Antibody Fv variants against a bacterial YlxP-like protein

A tyrosine, offering both an aromatic ring and a hydroxyl group, sits in a loop of the bacterial YlxP-like protein, the target here. The site also takes in strands that mix acidic and hydrophobic side chains.

Target sequence: MILAQAIIHLELPEVHTLKGRRSVINSLKDRLKAFNISVLDISGSYAKEADIALAWLAHDARQSAQIRQSVERVLERHFGEYLWDLEFEEL

Starting Fv: VH: EVQLVQSGAEVKKPGASVKVSCKASGYTFVERNMHWVRQAPGQGLEWIGYISVRKGRATYRRKFQGRVTMTADTSTSTVYMELSSLRSEDTAVYYCARRNLLVHALLYWGQGTLVTVSS VL: DVQVTQSPSSLSASVGDRVTITCRSSQSHEDSDGNNYISWYLHKPGKAPQLLIYEASNRLSGVPDRFSGSGSGTDFTLTISSLQPEDFATYYCQQRGLGQLTFGQGTKVEIK

Predicted structure:
């Protein structure tokens, strides 16, 4: 059994308000919930940045890698207009 | 356990370049970013930038833009920071450091590399 | 760049004293609704910096409970309730923002 965690970092240069950022974050959260992933907004006070914590359970490292790859595909397909980064760790 | 082991001290002349290495172990190297921080004598800690190992893409503090290059070699689990056009003000101890994801802060630090720039 | 200012730059204290160090961060464009997450580090000559406090008030496991952090918005404090001989060091606050990490200029705590 694998417990995994990740953080998504987004740079949002065209976002000027925390309300506008919440809209982007909510879109991301909605797309990620299809993968049975816990999603937590841990963003700070600067509206042009977002940080989103993820956690999931998997039976093994292969299943965990497939979930991670699904997260990456969401970012590439739907958030590619933003500069994004993903850090990942299995516990 | 996470360990970061840096290359040894360097002495350079003004105008030269220096390349400091940081060999990582105890975690999946490609999955984590690496930060660089320095401290000049009598000065505070100064963040230089970080490299995304997965993407091979770095972000630098504006002051260093154009003089610093960060790279990673996944086959040796080593990151590099190269600083060019050295000045006496670049004399400092240079640290690599990695965040811990739960605390979202620089928890793991290399031992430091002293770079001395003197004529 | 995000700016972070510590106060004082240095202080002299005796073992057993209560010490308070303050950190003020520059505000984001939308600072009224957000939080500035800051961390506190201890740094001694010849050693790597040491994380003490993360997310303003969370003590890292193994850090003595005489260290506490507080604050929100732009103003944060580190308190050492009863200074010990090993606590003479330089302390840094550090904030995330604009895709960058920014350290305060440091506060040197010296023996009186």
């Amino acid at each position: 059994m694998i417990l995994a965690q990740a953080i998504i970092h987004l740079e949002l240069p065209e976002v000027h308000t925390l309300k506008g950022r919440r809209s982007v974050i909510n879109s991301l959260k909605d797309r990620l919930k299809a993968f049975n992933i816990s999603v937590l907004d841990i963003s700070g006070s600067y509206a042009k940045e977002a940080d989103i914590a993820l956690a999931w359970l998997a039976h093994d490292a292969r299943q965990s890698a497939q979930i991670r790859q699904s997260v990456e595909r969401v970012l590439e397909r739907h958030f590619g207009e933003y500069l994004w980064d993903l850090e990942f760790e299995e516990l | 356990e996470v360990q970061l082991v840096q290359s040894g001290a360097e002495v350079k002349k003004p105008g030269a370049s220096v390349k400091v290495s940081c060999k990582a172990s105890g975690y999946t190297f490609v999955e984590r970013n690496m930060h660089w921080v320095r401290q000049a004598p009598g000065q505070g800690l100064e963040w230089i930038g970080y490299i995304s190992v997965r993407k091979g893409r770095a972000t630098y503090r504006r002051k260093f833009q154009g003089r610093v290059t960060m790279t990673a070699d996944t086959s040796t689990s080593t990151v590099y920071m190269e600083l060019s056009s050295l000045r006496s003000e670049d004399t400092a101890v240079y640290y690599c450091a990695r965040r811990n994801l739960l605390v979202h802060a620089l928890l793991y630090w290399g031992q430091g590399t002293l770079v001395t720039v003197s004529s | 760049d995000v700016q972070v200012t510590q106060s004082p730059s240095s202080l002299s204290a005796s073992v057993g004293d209560r010490v308070t160090i303050t950190c003020r961060s520059s505000q984001s464009h939308e600072d009224s609704d957000g939080n500035n997450y800051i961390s506190w580090y201890l740094h001694k000559p010849g050693k790597a910096p040491q994380l003490l406090i993360y997310e303003a008030s969370n003590r890292l496991s193994g850090v003595p409970d005489r260290f506490s952090g507080s604050g929100s918005g732009t103003d944060f404090t580190l308190t050492i309730s009863s200074l010990q001989p090993e606590d003479f060091a330089t302390y840094y606050c550090q904030q995330r923002g604009l895709g960058q990490l920014t350290f305060g200029q440091g506060t040197k705590v010296e023996i009186k």

All structures are computed, and every verdict on binding is a prediction from a modelled interface, not a measurement. Numbering runs sequentially along each chain. Binder residues are marked VH or VL, and unmarked residues belong to the target. Each mutant is made from, and compared with, the parent, meaning the best design so far.

1. How does VH Leu101Gln rate as a change to binding? Very harmful, most likely. This CDR-H3 leucine lies against Gln5, Ile7, Glu87 and Phe88 on the target's strands, and with glutamine the complex cannot be modelled reliably. A polar amide probably suits this patch poorly, and leucine stays.

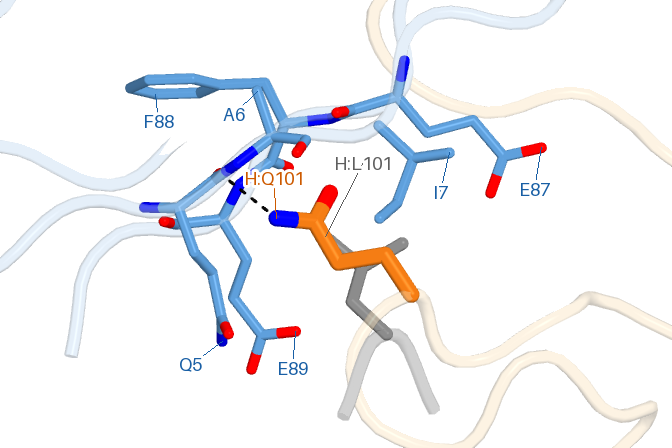
VH Leu101Gln near Gln5, Ile7, Glu87 and Phe88, with the old side chain gray, the new one orange and target residues blue. Throughout, dashed lines are the polar contacts of just the one model drawn; the description keeps to bonds found in a majority of the models.

2. If we introduce VH Tyr50Val, should the binder improve? No, expect a steep decline. The CDR-H2 tyrosine only grazes Asp85, yet the mutant has no dependable binding position. So slight a contact does not explain the loss, though the ring may support neighbouring binder loops. Tyrosine is retained.

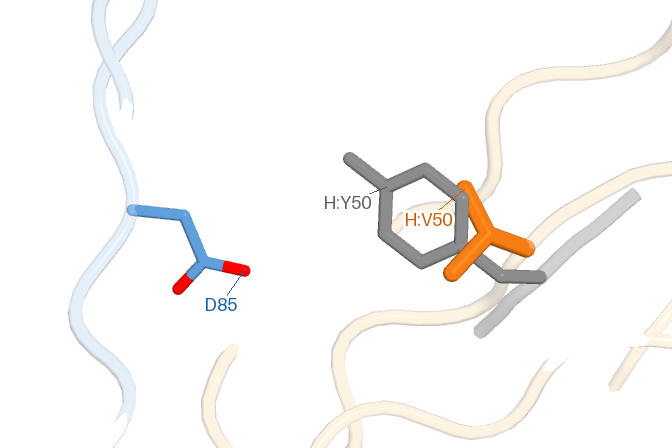
VH Tyr50Val beside the target's Asp85.

3. If we make VH His104Arg and VL Leu98Asp, do we lose affinity? No, we are predicted to gain it. In CDR-H3, arginine rests on Ile7 and Ile42 as histidine does. In CDR-L3, aspartate stays against Tyr46 and adds a hydrogen bond to it, but lacks leucine's backbone hydrogen bond to Glu49. Neither substitution can take sole credit, and both carry forward.

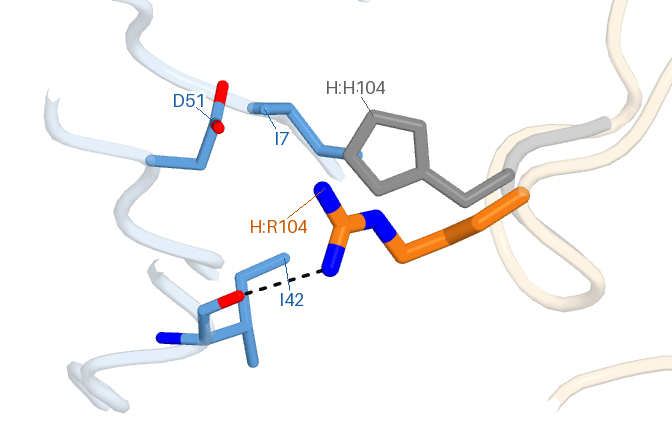
VH His104Arg with the target's Ile7, Ile42 and Asp51.

4. How does VL Gly34Ile rate? Neutral, most likely. Neither residue makes lasting contact with the target from this CDR-L1 position. Elsewhere, VL Tyr37 loses a hydrogen bond to the Ile42 backbone at no evident cost. The parent is unchanged.

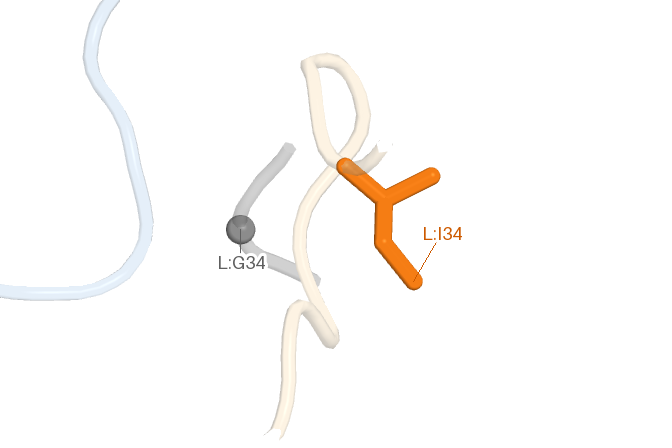
VL Gly34Ile, with the parent laid onto the mutant's pose and no target residue near enough to draw.

5. Should we expect VH Glu31Asp to improve the binder? Yes, improvement is expected. Either acid at this CDR-H1 position forms a salt bridge with Arg68, leans on Phe88 and hydrogen-bonds to it backbone to backbone. Aspartate gives up the packing against Arg68, so the contacts offer no clear reason for the gain. Perhaps its shorter side chain costs less to hold still. It joins the parent.

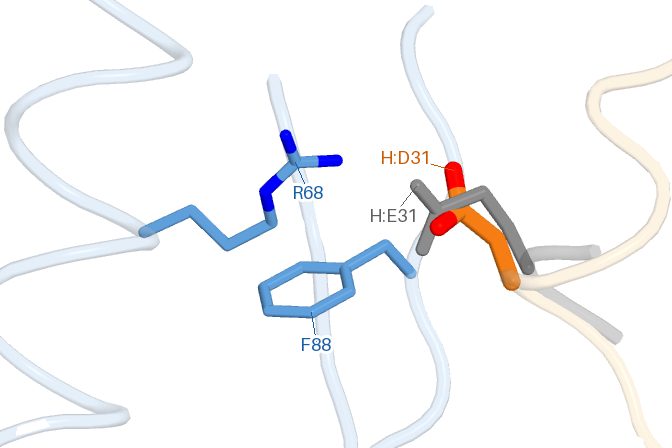
VH Glu31Asp with the target's Arg68 and Phe88.

6. Do VL Gln27Tyr and VL Ser32Trp cost us affinity? No, predicted affinity is kept. Within CDR-L1, tyrosine reaches Tyr46 where glutamine has no regular partner, and tryptophan trades serine's faint contact with Leu18 for one with Arg22. The added aromatic surface brings no clear advantage, and neither substitution is adopted.

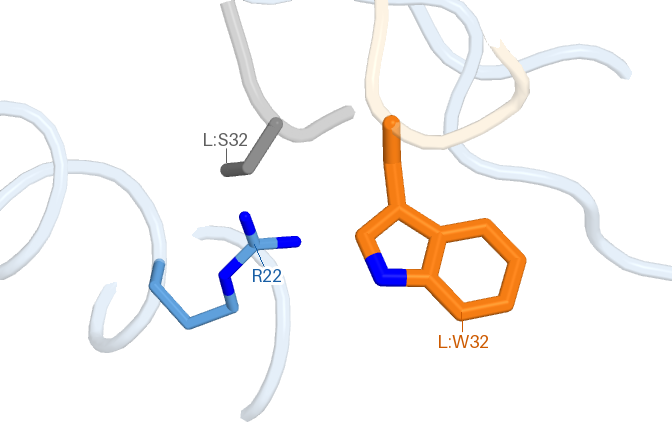
VL Ser32Trp near the target's Arg22, with the parent laid onto the mutant's pose.

7. How do VH Leu101Lys, VH Leu102Tyr and VL Gly99Ile rate together? Severely harmful, by prediction. In the parent, VH Leu101 nestles among Gln5, Ala6, Ile7, Glu87 and Phe88, VH Leu102 meets Gln5, and VL Gly99 makes a backbone hydrogen bond to Glu49. The mutant cannot be placed with confidence. Burying lysine's charge is a plausible cause, although either bulky replacement could also interfere. All three are dropped.

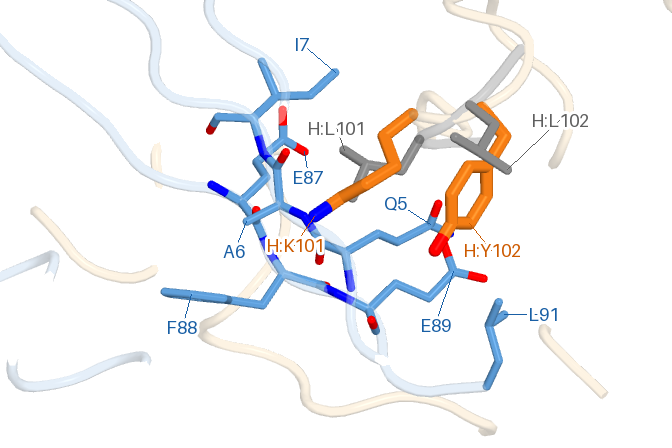
VH Leu101Lys and VH Leu102Tyr, laid onto the parent's pose near Gln5, Ile7, Glu87 and Phe88.

8. If we introduce VL Gly97Ser, should binding improve? No, expect no meaningful change. Glycine has no persistent target contact at this CDR-L3 position, and serine merely brushes Glu49, apparently too lightly to matter. The parent stands.

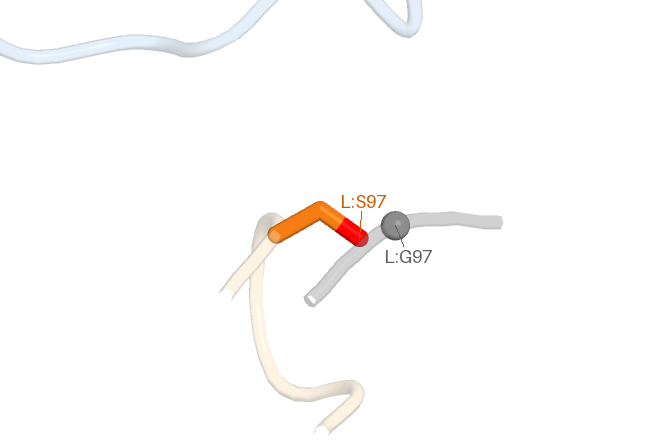
VL Gly97Ser, with no target residue close enough to draw.

9. If we make VH Arg99Lys, VH Leu107Ala and VL Gly97Ser, does affinity fall? No, it is predicted to rise. In CDR-H3, lysine gives up arginine's salt bridge with Glu87, and VH position 107 has no regular target contact before or after. The serine again skims Glu49. Elsewhere, VH Arg104 gains packing against Asp51, while VH Asp31 loses its salt bridge with Arg68 and VH Leu101 leaves Phe88. These contacts do not account for the gain. Serine alone is neutral, which hints at the VH pair or a combined effect, and all three carry forward.

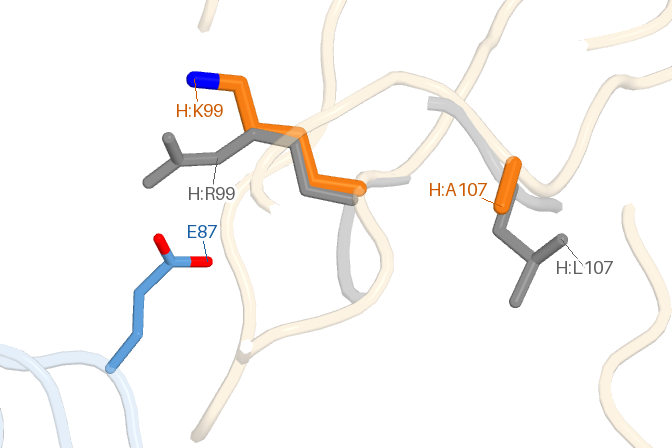
VH Arg99Lys and VH Leu107Ala with the target's Glu87.

10. How should we rate VH Ser52Pro with VH Leu101Trp? Very harmful, most likely. The CDR-H2 serine hydrogen-bonds to Asp85, the leucine fits against Gln5, Ile7 and Glu87, and replacing both leaves no trustworthy model of the complex. Proline removes a hydroxyl and constrains the backbone, while tryptophan may be too large. Their effects cannot be separated, and neither is kept.

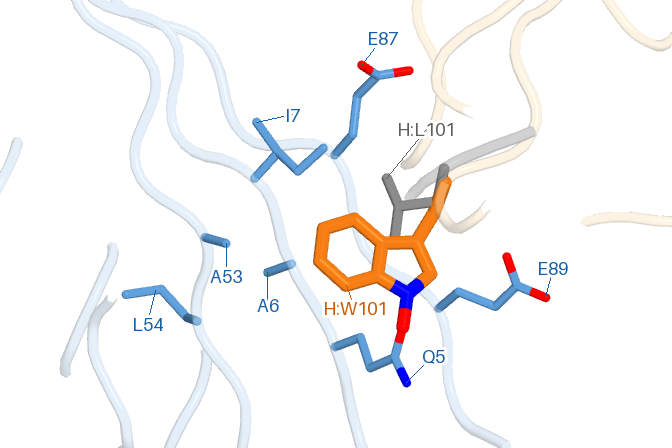
VH Leu101Trp among target residues including Gln5, Ile7, Glu87 and Glu89.

11. Should VH Arg104His with VL Ser32Asp improve the binder? No, expect a decline. Histidine still covers Ile7 and Ile42, but lacks arginine's salt bridge and packing with Asp51 and its hydrogen bond to the Ile42 backbone. The VL aspartate loses only serine's light touch on Ser45. VH Asp31 regains Arg68, VH Leu101 regains Phe88 and VL Tyr37 meets Ile42, without making up the difference. Losing arginine's reach and charge seems the likelier cause, though it is not isolated. The parent remains.

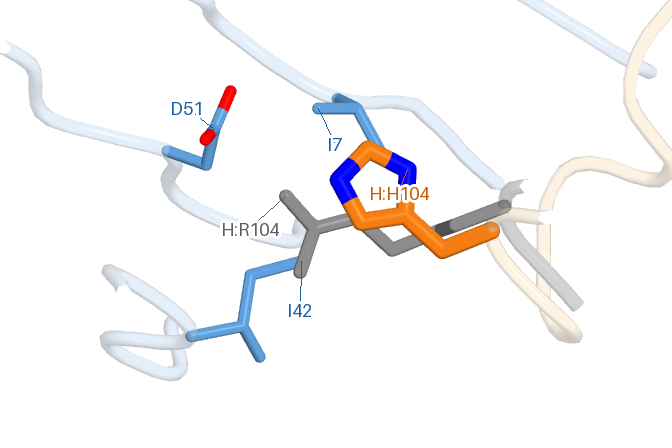
VH Arg104His with the target's Ile7, Ile42 and Asp51.

12. If we make VL Asp98Met, do we lose affinity? No, a gain is predicted. Methionine preserves the Tyr46 contact and the backbone hydrogen bond to Glu49, and also lies along Glu11, Pro13, Lys48 and Glu49. A flexible, uncharged chain probably suits this partly acidic surface better than a carboxylate. VL Gln27 now engages Tyr46 and VH Arg54 rests against Arg68, while hydrogen bonds from VH Ser52 to Asp85 and from VH Arg54 to the Leu86 backbone disappear. Methionine enters the parent.

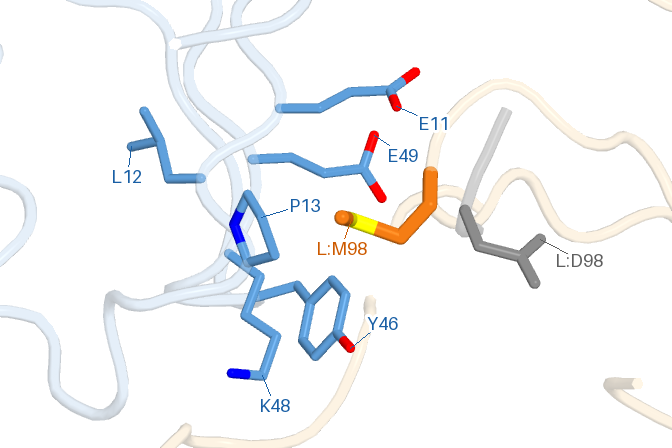
VL Asp98Met near Glu11, Pro13, Tyr46, Lys48 and Glu49, with the parent laid onto the mutant's pose.

13. How do VL Ser97Gly and VL Met98Gly rate? Harmful, most likely. Methionine's broad packing shrinks to glancing contacts with Tyr46 and Glu49, and its backbone hydrogen bond goes. VL Gln27 also loses Tyr46, and VH Leu102 loses Ile7. The serine has little contact to give up, so the missing methionine probably matters more, although extra glycines may also loosen CDR-L3. Neither is adopted.

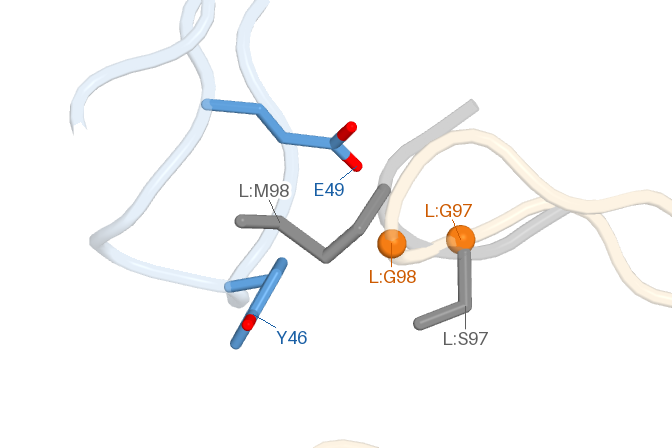
VL Ser97Gly and VL Met98Gly near Tyr46 and Glu49, with the parent laid onto the mutant's pose.

14. If we introduce VL Asn36Arg, should the binder improve? No, expect about the same binding. The CDR-L1 asparagine hydrogen-bonds with both the side chain and backbone of Ser45, which arginine scarcely contacts. Also lost are the packing of VH Arg104 on Ile7 and of VL Tyr37 on Gly44, and the backbone bond between VL Gly34 and Tyr46. The contacts leave this tolerance unexplained, and asparagine stays.

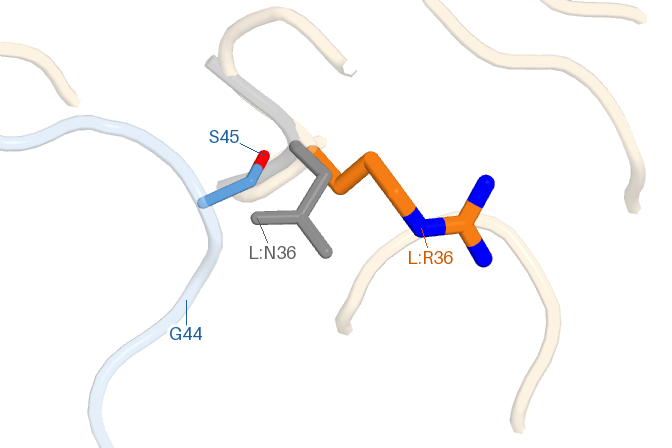
VL Asn36Arg with the target's Gly44 and Ser45.

15. Does VL Ser97Asn cost affinity? No, computed affinity holds. Serine only skims Tyr46 and Glu49, whereas asparagine settles against Tyr46. VH Leu101 picks up Phe88 and Glu89, and VL Asp31 loses Thr17. These shifts apparently amount to little, so serine is retained.

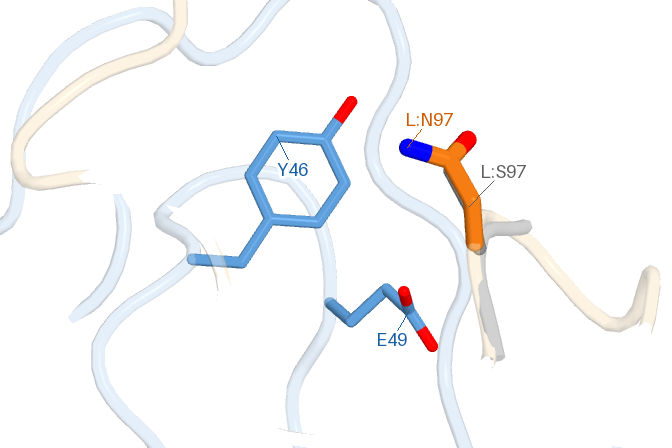
VL Ser97Asn with the target's Tyr46 and Glu49.

The best design overall is mutant 12, which has a confidently modelled interface and is predicted to bind far better than the start. It carries VH Glu31Asp, VH Arg99Lys, VH His104Arg, VH Leu107Ala, VL Gly97Ser and VL Leu98Met.

Final Fv: VH: EVQLVQSGAEVKKPGASVKVSCKASGYTFVDRNMHWVRQAPGQGLEWIGYISVRKGRATYRRKFQGRVTMTADTSTSTVYMELSSLRSEDTAVYYCARKNLLVRALAYWGQGTLVTVSS VL: DVQVTQSPSSLSASVGDRVTITCRSSQSHEDSDGNNYISWYLHKPGKAPQLLIYEASNRLSGVPDRFSGSGSGTDFTLTISSLQPEDFATYYCQQRSMGQLTFGQGTKVEIK

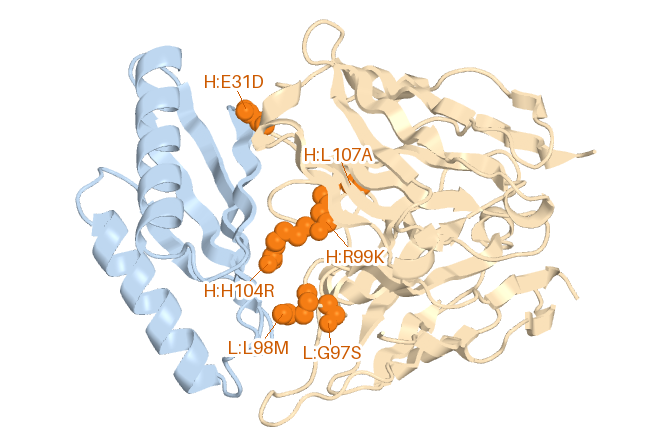
The whole final complex, with the target pale blue, the binder pale orange and side chains that differ from the start as orange spheres.

For this target, the predictions favor medium-sized nonpolar side chains at two places: leucine at VH 101, against the strands around Ile7, and methionine at VL 98, between Pro13 and the Tyr46 loop. They also appear to favor arginine at VH 104, which can cover Ile7 and Ile42 while pairing with Asp51. Around these, VH Arg32, VH Arg98 and VL Arg96 meet the target's acids, and aspartate is preferred to glutamate at VH 31, beside Phe88.

The predictions argue against glutamine at VH 101 and against shrinking VH Tyr50 to valine. Less certainly, because the substitutions come in combination, they disfavor charge or great bulk at VH 101, proline at VH 52 and glycine at VL 98. The larger side chains tried in CDR-L1 and at VL 97 are tolerated, but show no predicted gain of their own.